Antibody Fv variants against a DUF3906 domain-containing protein from Bacillales

Target sequence: MQLYRFEAVIEGEVIHIIIAAQDDNEAFRLVDVELEKHYLRMPEIEDLSLYEKRRIQKGGGYVIQGQETML

Starting Fv, with heavy and light chains each numbered sequentially: VH: QVQLVQSGAEVKKPGASVKVSCKASGYTFTDHGINWVRQATGQGLEWMGWMDPDDGNTGYAQKFQGRVTMTRNTSISTAYMELSSLRSEDTAVYYCARGMQPAAPIGDYALDVWGQGTTVTVSS VL: QSVLTQPPSVSAAPGQKVTISCSGSSSNIGRYAVYWYQQLPGTAPKLLIYSNNKRPSGIPDRFSGSKSGTSATLGITGLQTGDEADYYCGTGDLRLNGDLVFGGGTKLTVL

Computed backbone of the complex, before any changes:
Amino acid sequence: MQLYRFEAVIEGEVIHIIIAAQDDNEAFRLVDVELEKHYLRMPEIEDLSLYEKRRIQKGGGYVIQGQETML
Amino acid sequence: QVQLVQSGAEVKKPGASVKVSCKASGYTFTDHGINWVRQATGQGLEWMGWMDPDDGNTGYAQKFQGRVTMTRNTSISTAYMELSSLRSEDTAVYYCARGMQPAAPIGDYALDVWGQGTTVTVSS
Amino acid sequence: QSVLTQPPSVSAAPGQKVTISCSGSSSNIGRYAVYWYQQLPGTAPKLLIYSNNKRPSGIPDRFSGSKSGTSATLGITGLQTGDEADYYCGTGDLRLNGDLVFGGGTKLTVL
Repeated sequence: MQLYRFEAVIEGEVIHIIIAAQDDNEAFRLVDVELEKHYLRMPEIEDLSLYEKRRIQKGGGYVIQGQETML
Repeated sequence: QVQLVQSGAEVKKPGASVKVSCKASGYTFTDHGINWVRQATGQGLEWMGWMDPDDGNTGYAQKFQGRVTMTRNTSISTAYMELSSLRSEDTAVYYCARGMQPAAPIGDYALDVWGQGTTVTVSS
Repeated sequence: QSVLTQPPSVSAAPGQKVTISCSGSSSNIGRYAVYWYQQLPGTAPKLLIYSNNKRPSGIPDRFSGSKSGTSATLGITGLQTGDEADYYCGTGDLRLNGDLVFGGGTKLTVL
């Protein structure tokens, strides 16, 4: 079991998506599932990339900072 | 200060094995993943695999599966890569490289510290 | 041969800007963060850019990275003779279970 951190660009904003999955294929499939759960209407995703993954057998997580100011 | 120092050059015959060492210093060895990357003369970089020094777990590139073994000795902060059944096309410089991310995440390819490289020559 | 395609060489004069492209596919650059490495002659590679566009400590801001779709670009402004090196892009590839793949490398010459 791994913990995955994705970043999506949606309407010019960076969204962090955290997925727990057994492998990369499952993680990419689940990312779409969680986005569909989150939005009432699926937005146009400008970019979606996997940035980090780690094993969670010993526990683990990601620190997520707030969205960057565009100025 | 953070440093990876590799063992010296090796000359091998086809069919032999080579074991390259990579000694870490200046950081907590078990907190960062170790990757192995090779480069044949005049060629590009080729990833061989990663190893988590905390528990010894590994992931190998398919090309090397069955010929490569990556290990460590945490008491001396040293990683090892052993390549068996050597062929002339295995002649290359072999690098160890550390992943930047603490807590040794799988597939941390921000390789922020590299060893100096170990030349392995396989000649008949 | 390389999963990621880079131009074999680029050149420009000191003080100019150059870009180095890295062309991949939806299984790699289209899904994974992109990294760039600089290899000065006779030395080990050095991390130049990580997570598409971030610089490690000690890398000057005249080096920049970006990606769009299945392509990535390294930008270098204010070229110096010390920038002569081989440059490699790298990223994960889903068809290889997330394994790191490299571009074939680009030799930068500063004339």

Nothing here is measured in the lab: the structures and all effects on binding are computed predictions.

Trial 1. The light chain takes Y to F at position 32 and G to M at position 98, and the variant comes out far behind the starting design in the prediction. Light Y32 hydrogen-bonds to target D24 and rests against target F28 and L50, while light G98 only grazes target D24 and K53. Phenylalanine lacks the hydroxyl for that bond, and methionine adds bulk where there was no side chain, so either could be responsible. The variant cannot be placed reliably on the target, leaving its contacts unknown. The starting design remains the running best.

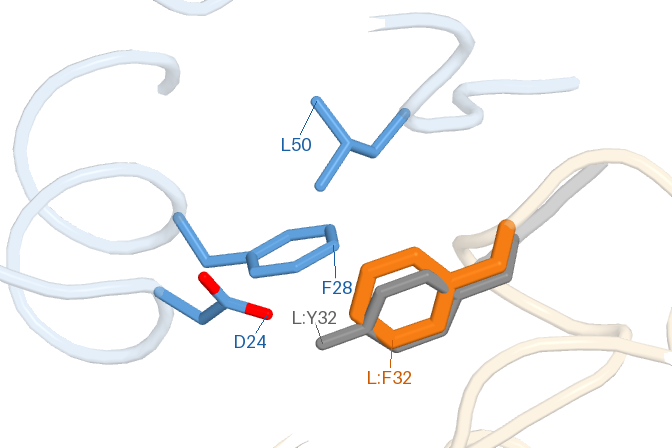
Y to F at light position 32, overlaid on the starting pose, with the old side chain in gray, the new one in orange and target D24, F28 and L50 in blue. Dashes in these pictures mark polar contacts in a single prediction; the text counts only contacts that most of the models share.

Trial 2. In heavy CDR-H3, A to D at position 104 and P to Y at position 105 are together predicted to strengthen binding. Heavy A104 has no lasting contact, whereas D104 forms a salt bridge with target R54 and a backbone hydrogen bond with target R55. Heavy P105 touches only target R54, but the larger Y105 also reaches target E52 and Y62. Charge pairing and broader packing probably both help, though their shares cannot be separated. Both mutations are carried forward.

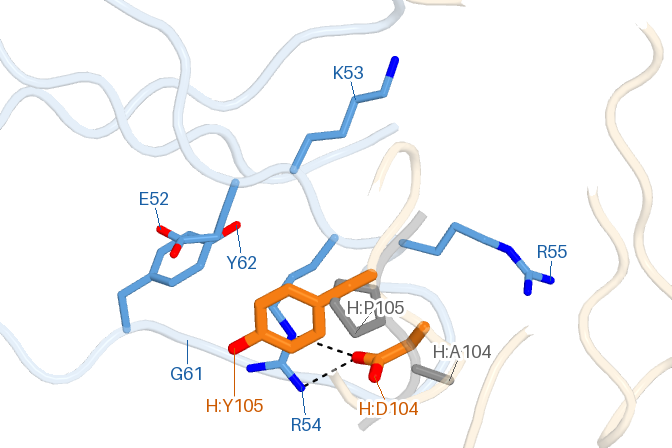
A to D at heavy position 104 and P to Y at heavy position 105, with target E52, R54, R55 and Y62.

Trial 3. Y to V at light position 32 has a strongly negative predicted effect. The tyrosine's hydrogen bond to target D24 and its packing against target F28 disappear, and the short valine only brushes target L50. Light L94 also loses touch with target N25, although heavy D52 gains some packing against target R55. As a lone mutation, this marks light position 32 as important, probably because tyrosine can cover a hydrophobic patch while reaching a polar partner. The running best keeps it.

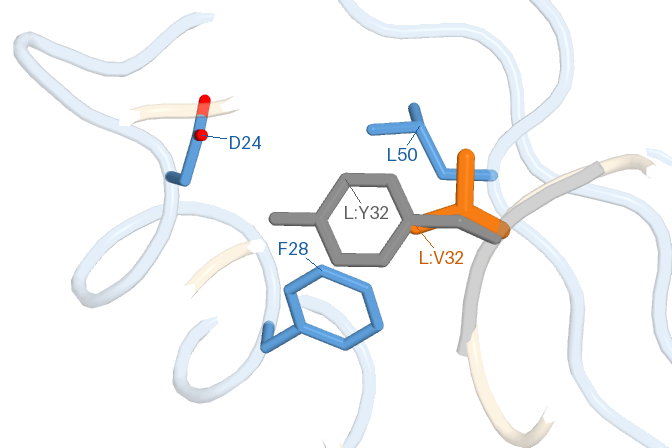
Y to V at light position 32, with target D24, F28 and L50.

Trial 4. With S to Y at light position 51, in CDR-L2, the design comes out ahead in the prediction. The serine touches only target Y51. The new tyrosine keeps that contact, lies against target E52 and hydrogen-bonds to it. A ring tipped with a hydroxyl seems well suited to this stretch of strand, where an aromatic residue adjoins an acidic one. This variant becomes the running best.

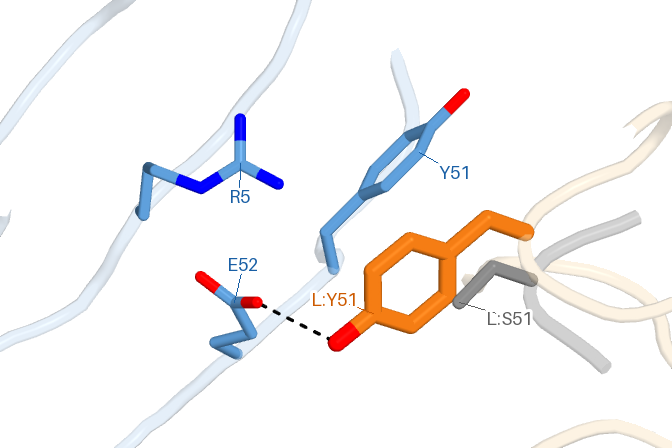
S to Y at light position 51, with target R5, Y51 and E52.

Trial 5. N to D at heavy position 57, combined with R to L at light position 31, leaves predicted binding about the same. Heavy D57 turns a packing contact with target R55 into a salt bridge, and heavy D52 and A103 pick up contacts with the same arginine. Light L31, like R31, leans on target F28 and makes a backbone hydrogen bond with target L50, neither of which requires a charge. The added contacts bring no evident net benefit, and neither mutation is kept.

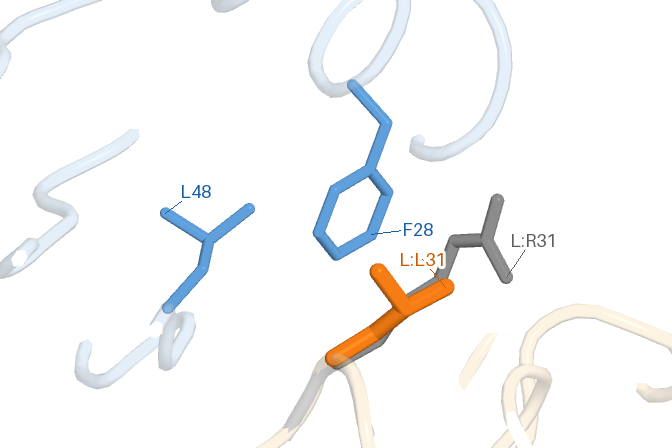
R to L at light position 31, with target F28 and L48.

Trial 6. The light chain takes R to L at position 31 and Y to S at position 51, and the predicted effect is neutral. Light L31 again preserves the contacts with target F28 and L50. Light S51 still touches target Y51 but gives up target E52. Trial 4 suggests this should cost something, and the contacts do not explain why it does not: the leucine may compensate, or the tyrosine's advantage may be modest. The running best stands.

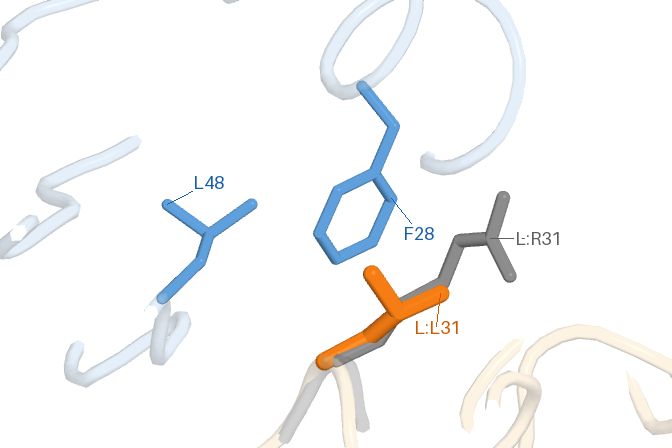
R to L at light position 31, shown beside target F28 and L48.

Trial 7. N to F at heavy position 57 comes out level with the running best in the prediction. The phenylalanine sits against target R55, as the asparagine does. Aromatic rings can stack favorably on arginine, but here the larger side chain finds no new partner and offers no apparent advantage. Heavy N57 stays.

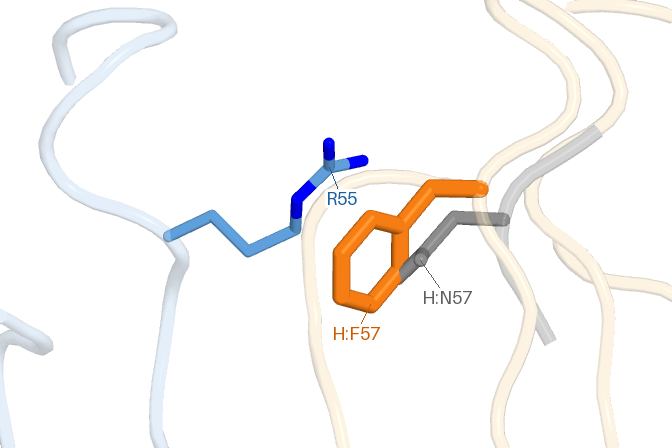
N to F at heavy position 57, with target R55.

Trial 8. Y to I at heavy position 105 and Y to S at light position 51 are together predicted to weaken binding. Heavy I105 still meets target E52 and R54 but no longer reaches target Y62, while light S51 loses the packing and hydrogen bond with target E52. Heavy D104 gains some packing against target R54. Removing both rings plausibly leaves this part of the target too thinly covered, though the loss cannot be assigned to either alone. The running best keeps both tyrosines.

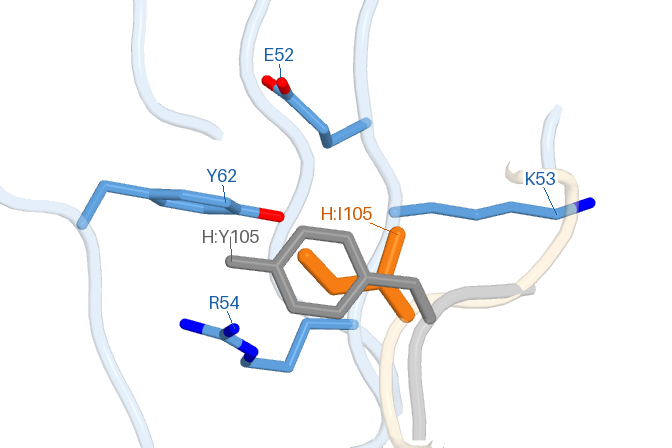
Y to I at heavy position 105, with target E52, K53, R54 and Y62.

Trial 9. N to D at heavy position 57, this time alone, makes no appreciable difference to predicted binding. As in trial 5, a salt bridge replaces simple packing with target R55, which also gains packing from heavy D52 and a hydrogen bond from the backbone of heavy A103. That arginine already pairs with heavy D52 and D55, so another acid may have little to add. The mutation is not carried forward.

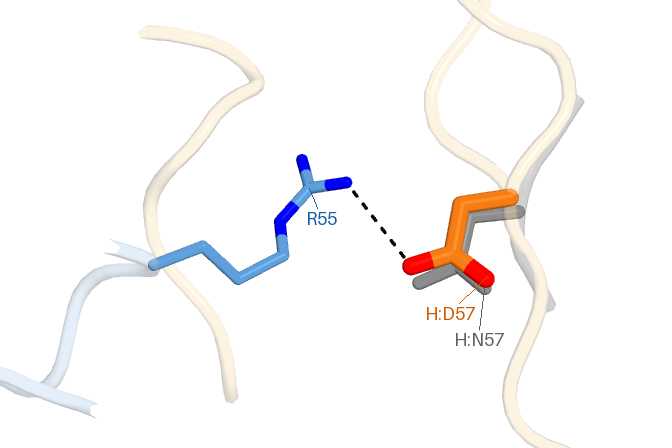
N to D at heavy position 57, with target R55.

Trial 10. For Y to V at light position 35, the predicted effect is neutral. The tyrosine only skims target Y51, and the valine makes no consistent contact. The same substitution is very costly at light position 32, which suggests that a tyrosine's value depends on how closely it engages the target. The running best is unchanged.

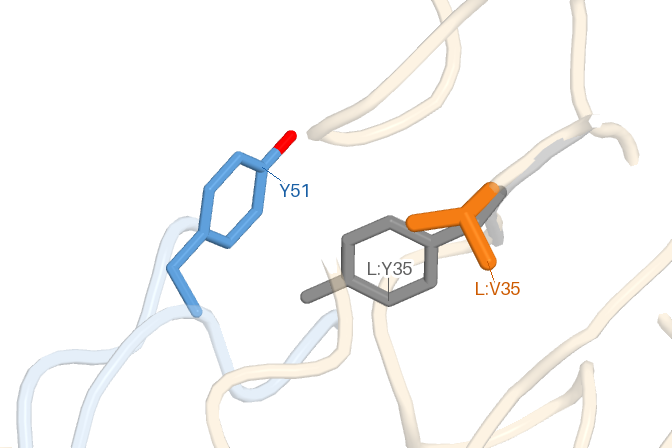
Y to V at light position 35, with target Y51.

Trial 11. A to F at light position 33 comes out behind in the prediction. Both residues touch target Y51, but the alanine's backbone hydrogen bond with target L50 is lost. Other contacts go too: light Y32 with target F28, light Y51 with target Y51, and heavy Y105 with target Y62. Heavy D52 and D54 gain contacts with target K58, and heavy I106 with target Q2. Such widespread change suggests that the ring is too bulky for this spot and shifts the whole Fv. The mutation is dropped.

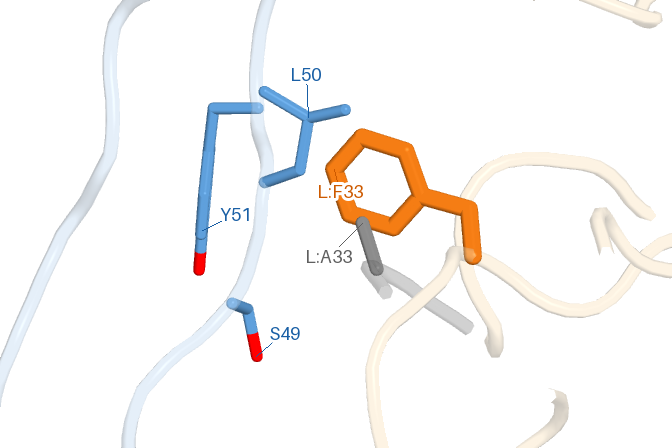
A to F at light position 33, with target S49, L50 and Y51.

Trial 12. I to V at heavy position 106 is predicted to leave binding much as it is. Valine keeps the backbone hydrogen bond with target K53 and nestles against target K53 and R55, just as isoleucine does. The extra carbon appears dispensable, but removing it gains nothing, so heavy I106 stays.

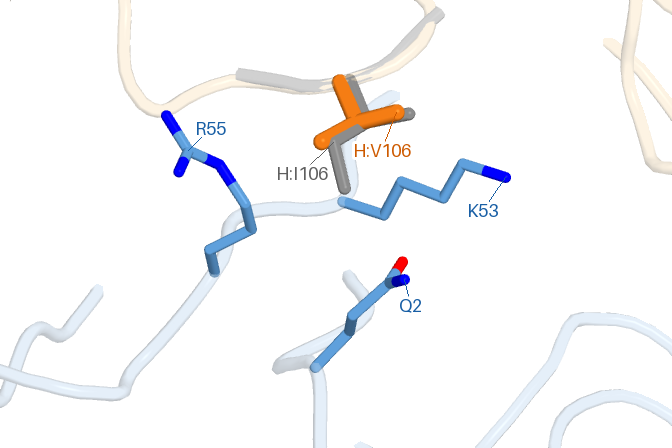
I to V at heavy position 106, with target Q2, K53 and R55.

Trial 13. With N to K at light position 97, in CDR-L3, the variant roughly ties with the running best in the prediction. Either side chain makes only glancing contact with target D24 and K53. The position is probably too peripheral for a new charge to matter, and the mutation is not kept.

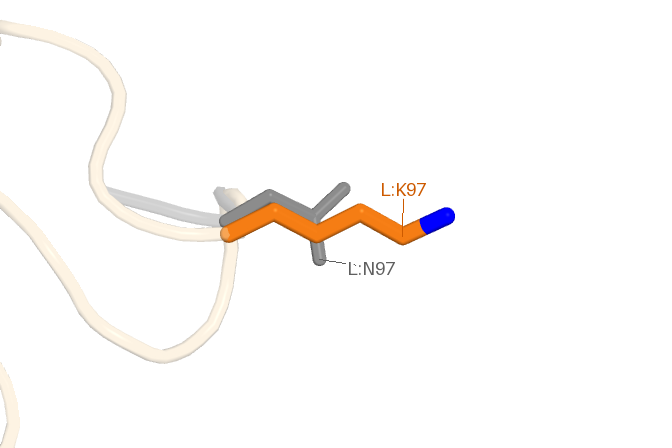
N to K at light position 97, with no target residue near enough to be drawn.

Trial 14. D to R at heavy position 55 has a neutral predicted effect. The salt bridge with target R55 gives way to a close approach of like charges, and heavy N57 loses its contact with that residue, while the new arginine settles against target Q57. A penalty would be expected, and the contacts do not fully explain its absence. The new packing may compensate, or heavy D52 may be partner enough for target R55. The running best retains the aspartate.

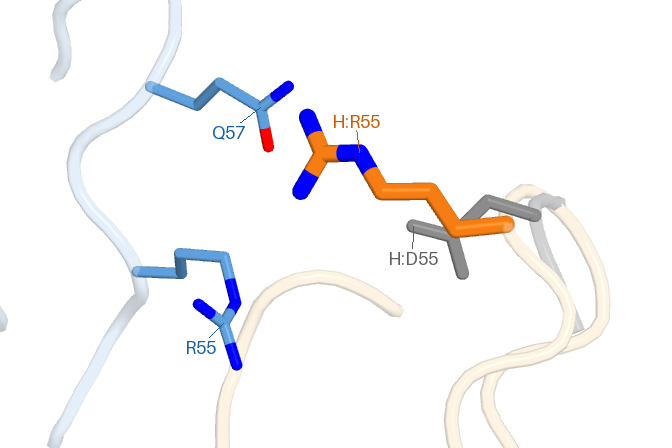
D to R at heavy position 55, with target R55 and Q57.

Trial 15. A to P at light position 33 has a positive predicted effect. Proline keeps the contact with target Y51 but, having no backbone NH, gives up the hydrogen bond with target L50. Nearby, light Y51 gains a hydrogen bond to the backbone of target Y51 and light K67 gains a salt bridge with target D47, while light N52 loses a hydrogen bond to target S49. The compact ring may hold CDR-L1 in a shape that fits the strand. Since phenylalanine loses the same backbone bond, size is the likelier problem in trial 11. The mutation is carried forward.

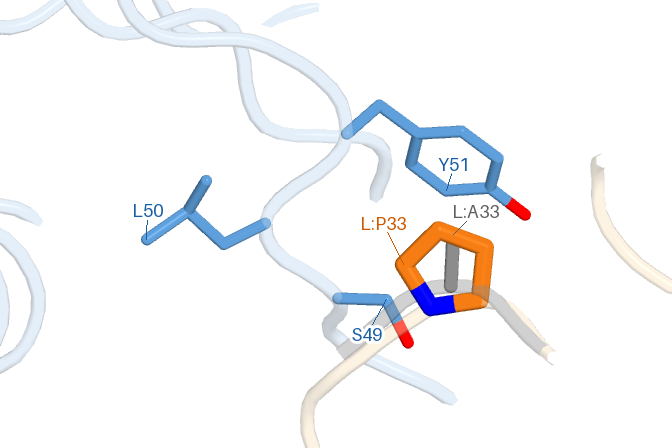
A to P at light position 33, with target S49, L50 and Y51.

The best design overall is that of trial 15, which comes out far ahead of the start in the prediction and has a confidently modelled interface. Its heavy chain carries A to D at position 104 and P to Y at position 105, and its light chain carries A to P at position 33 and S to Y at position 51.

Final Fv: VH: QVQLVQSGAEVKKPGASVKVSCKASGYTFTDHGINWVRQATGQGLEWMGWMDPDDGNTGYAQKFQGRVTMTRNTSISTAYMELSSLRSEDTAVYYCARGMQPADYIGDYALDVWGQGTTVTVSS VL: QSVLTQPPSVSAAPGQKVTISCSGSSSNIGRYPVYWYQQLPGTAPKLLIYYNNKRPSGIPDRFSGSKSGTSATLGITGLQTGDEADYYCGTGDLRLNGDLVFGGGTKLTVL

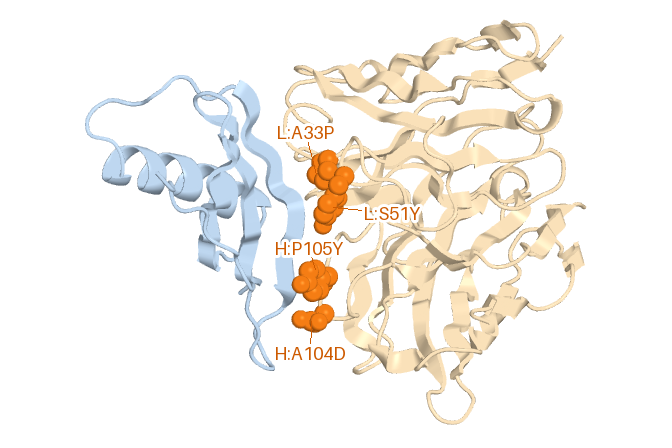
The final complex, with the target in pale blue, the binder in pale orange and the side chains that differ from the start as orange spheres.

The predictions favor a binder that follows the target strand from D47 to R55, with backbone hydrogen bonds from light position 31 and heavy positions 104 and 106, and that also covers the helical target residues D24 and F28. On the light chain, they favor tyrosine at position 32 for target D24, F28 and L50, a compact proline at position 33 against target Y51 and, less firmly, tyrosine at position 51 for target E52. On the heavy chain, they favor an acid at position 104 for target R54 together with a tyrosine at position 105 that reaches target Y62, followed by isoleucine or valine at position 106.

Acids in heavy CDR-H2 face target R55 and K58, but adding another brings no predicted gain. Heavy positions 55 and 57 and light positions 31, 35 and 97 appear to tolerate the substitutions tried. The predictions disfavor trimming light Y32 to valine, pairing phenylalanine there with methionine at light position 98, placing a bulky aromatic at light position 33, and removing the tyrosines at heavy position 105 and light position 51 together.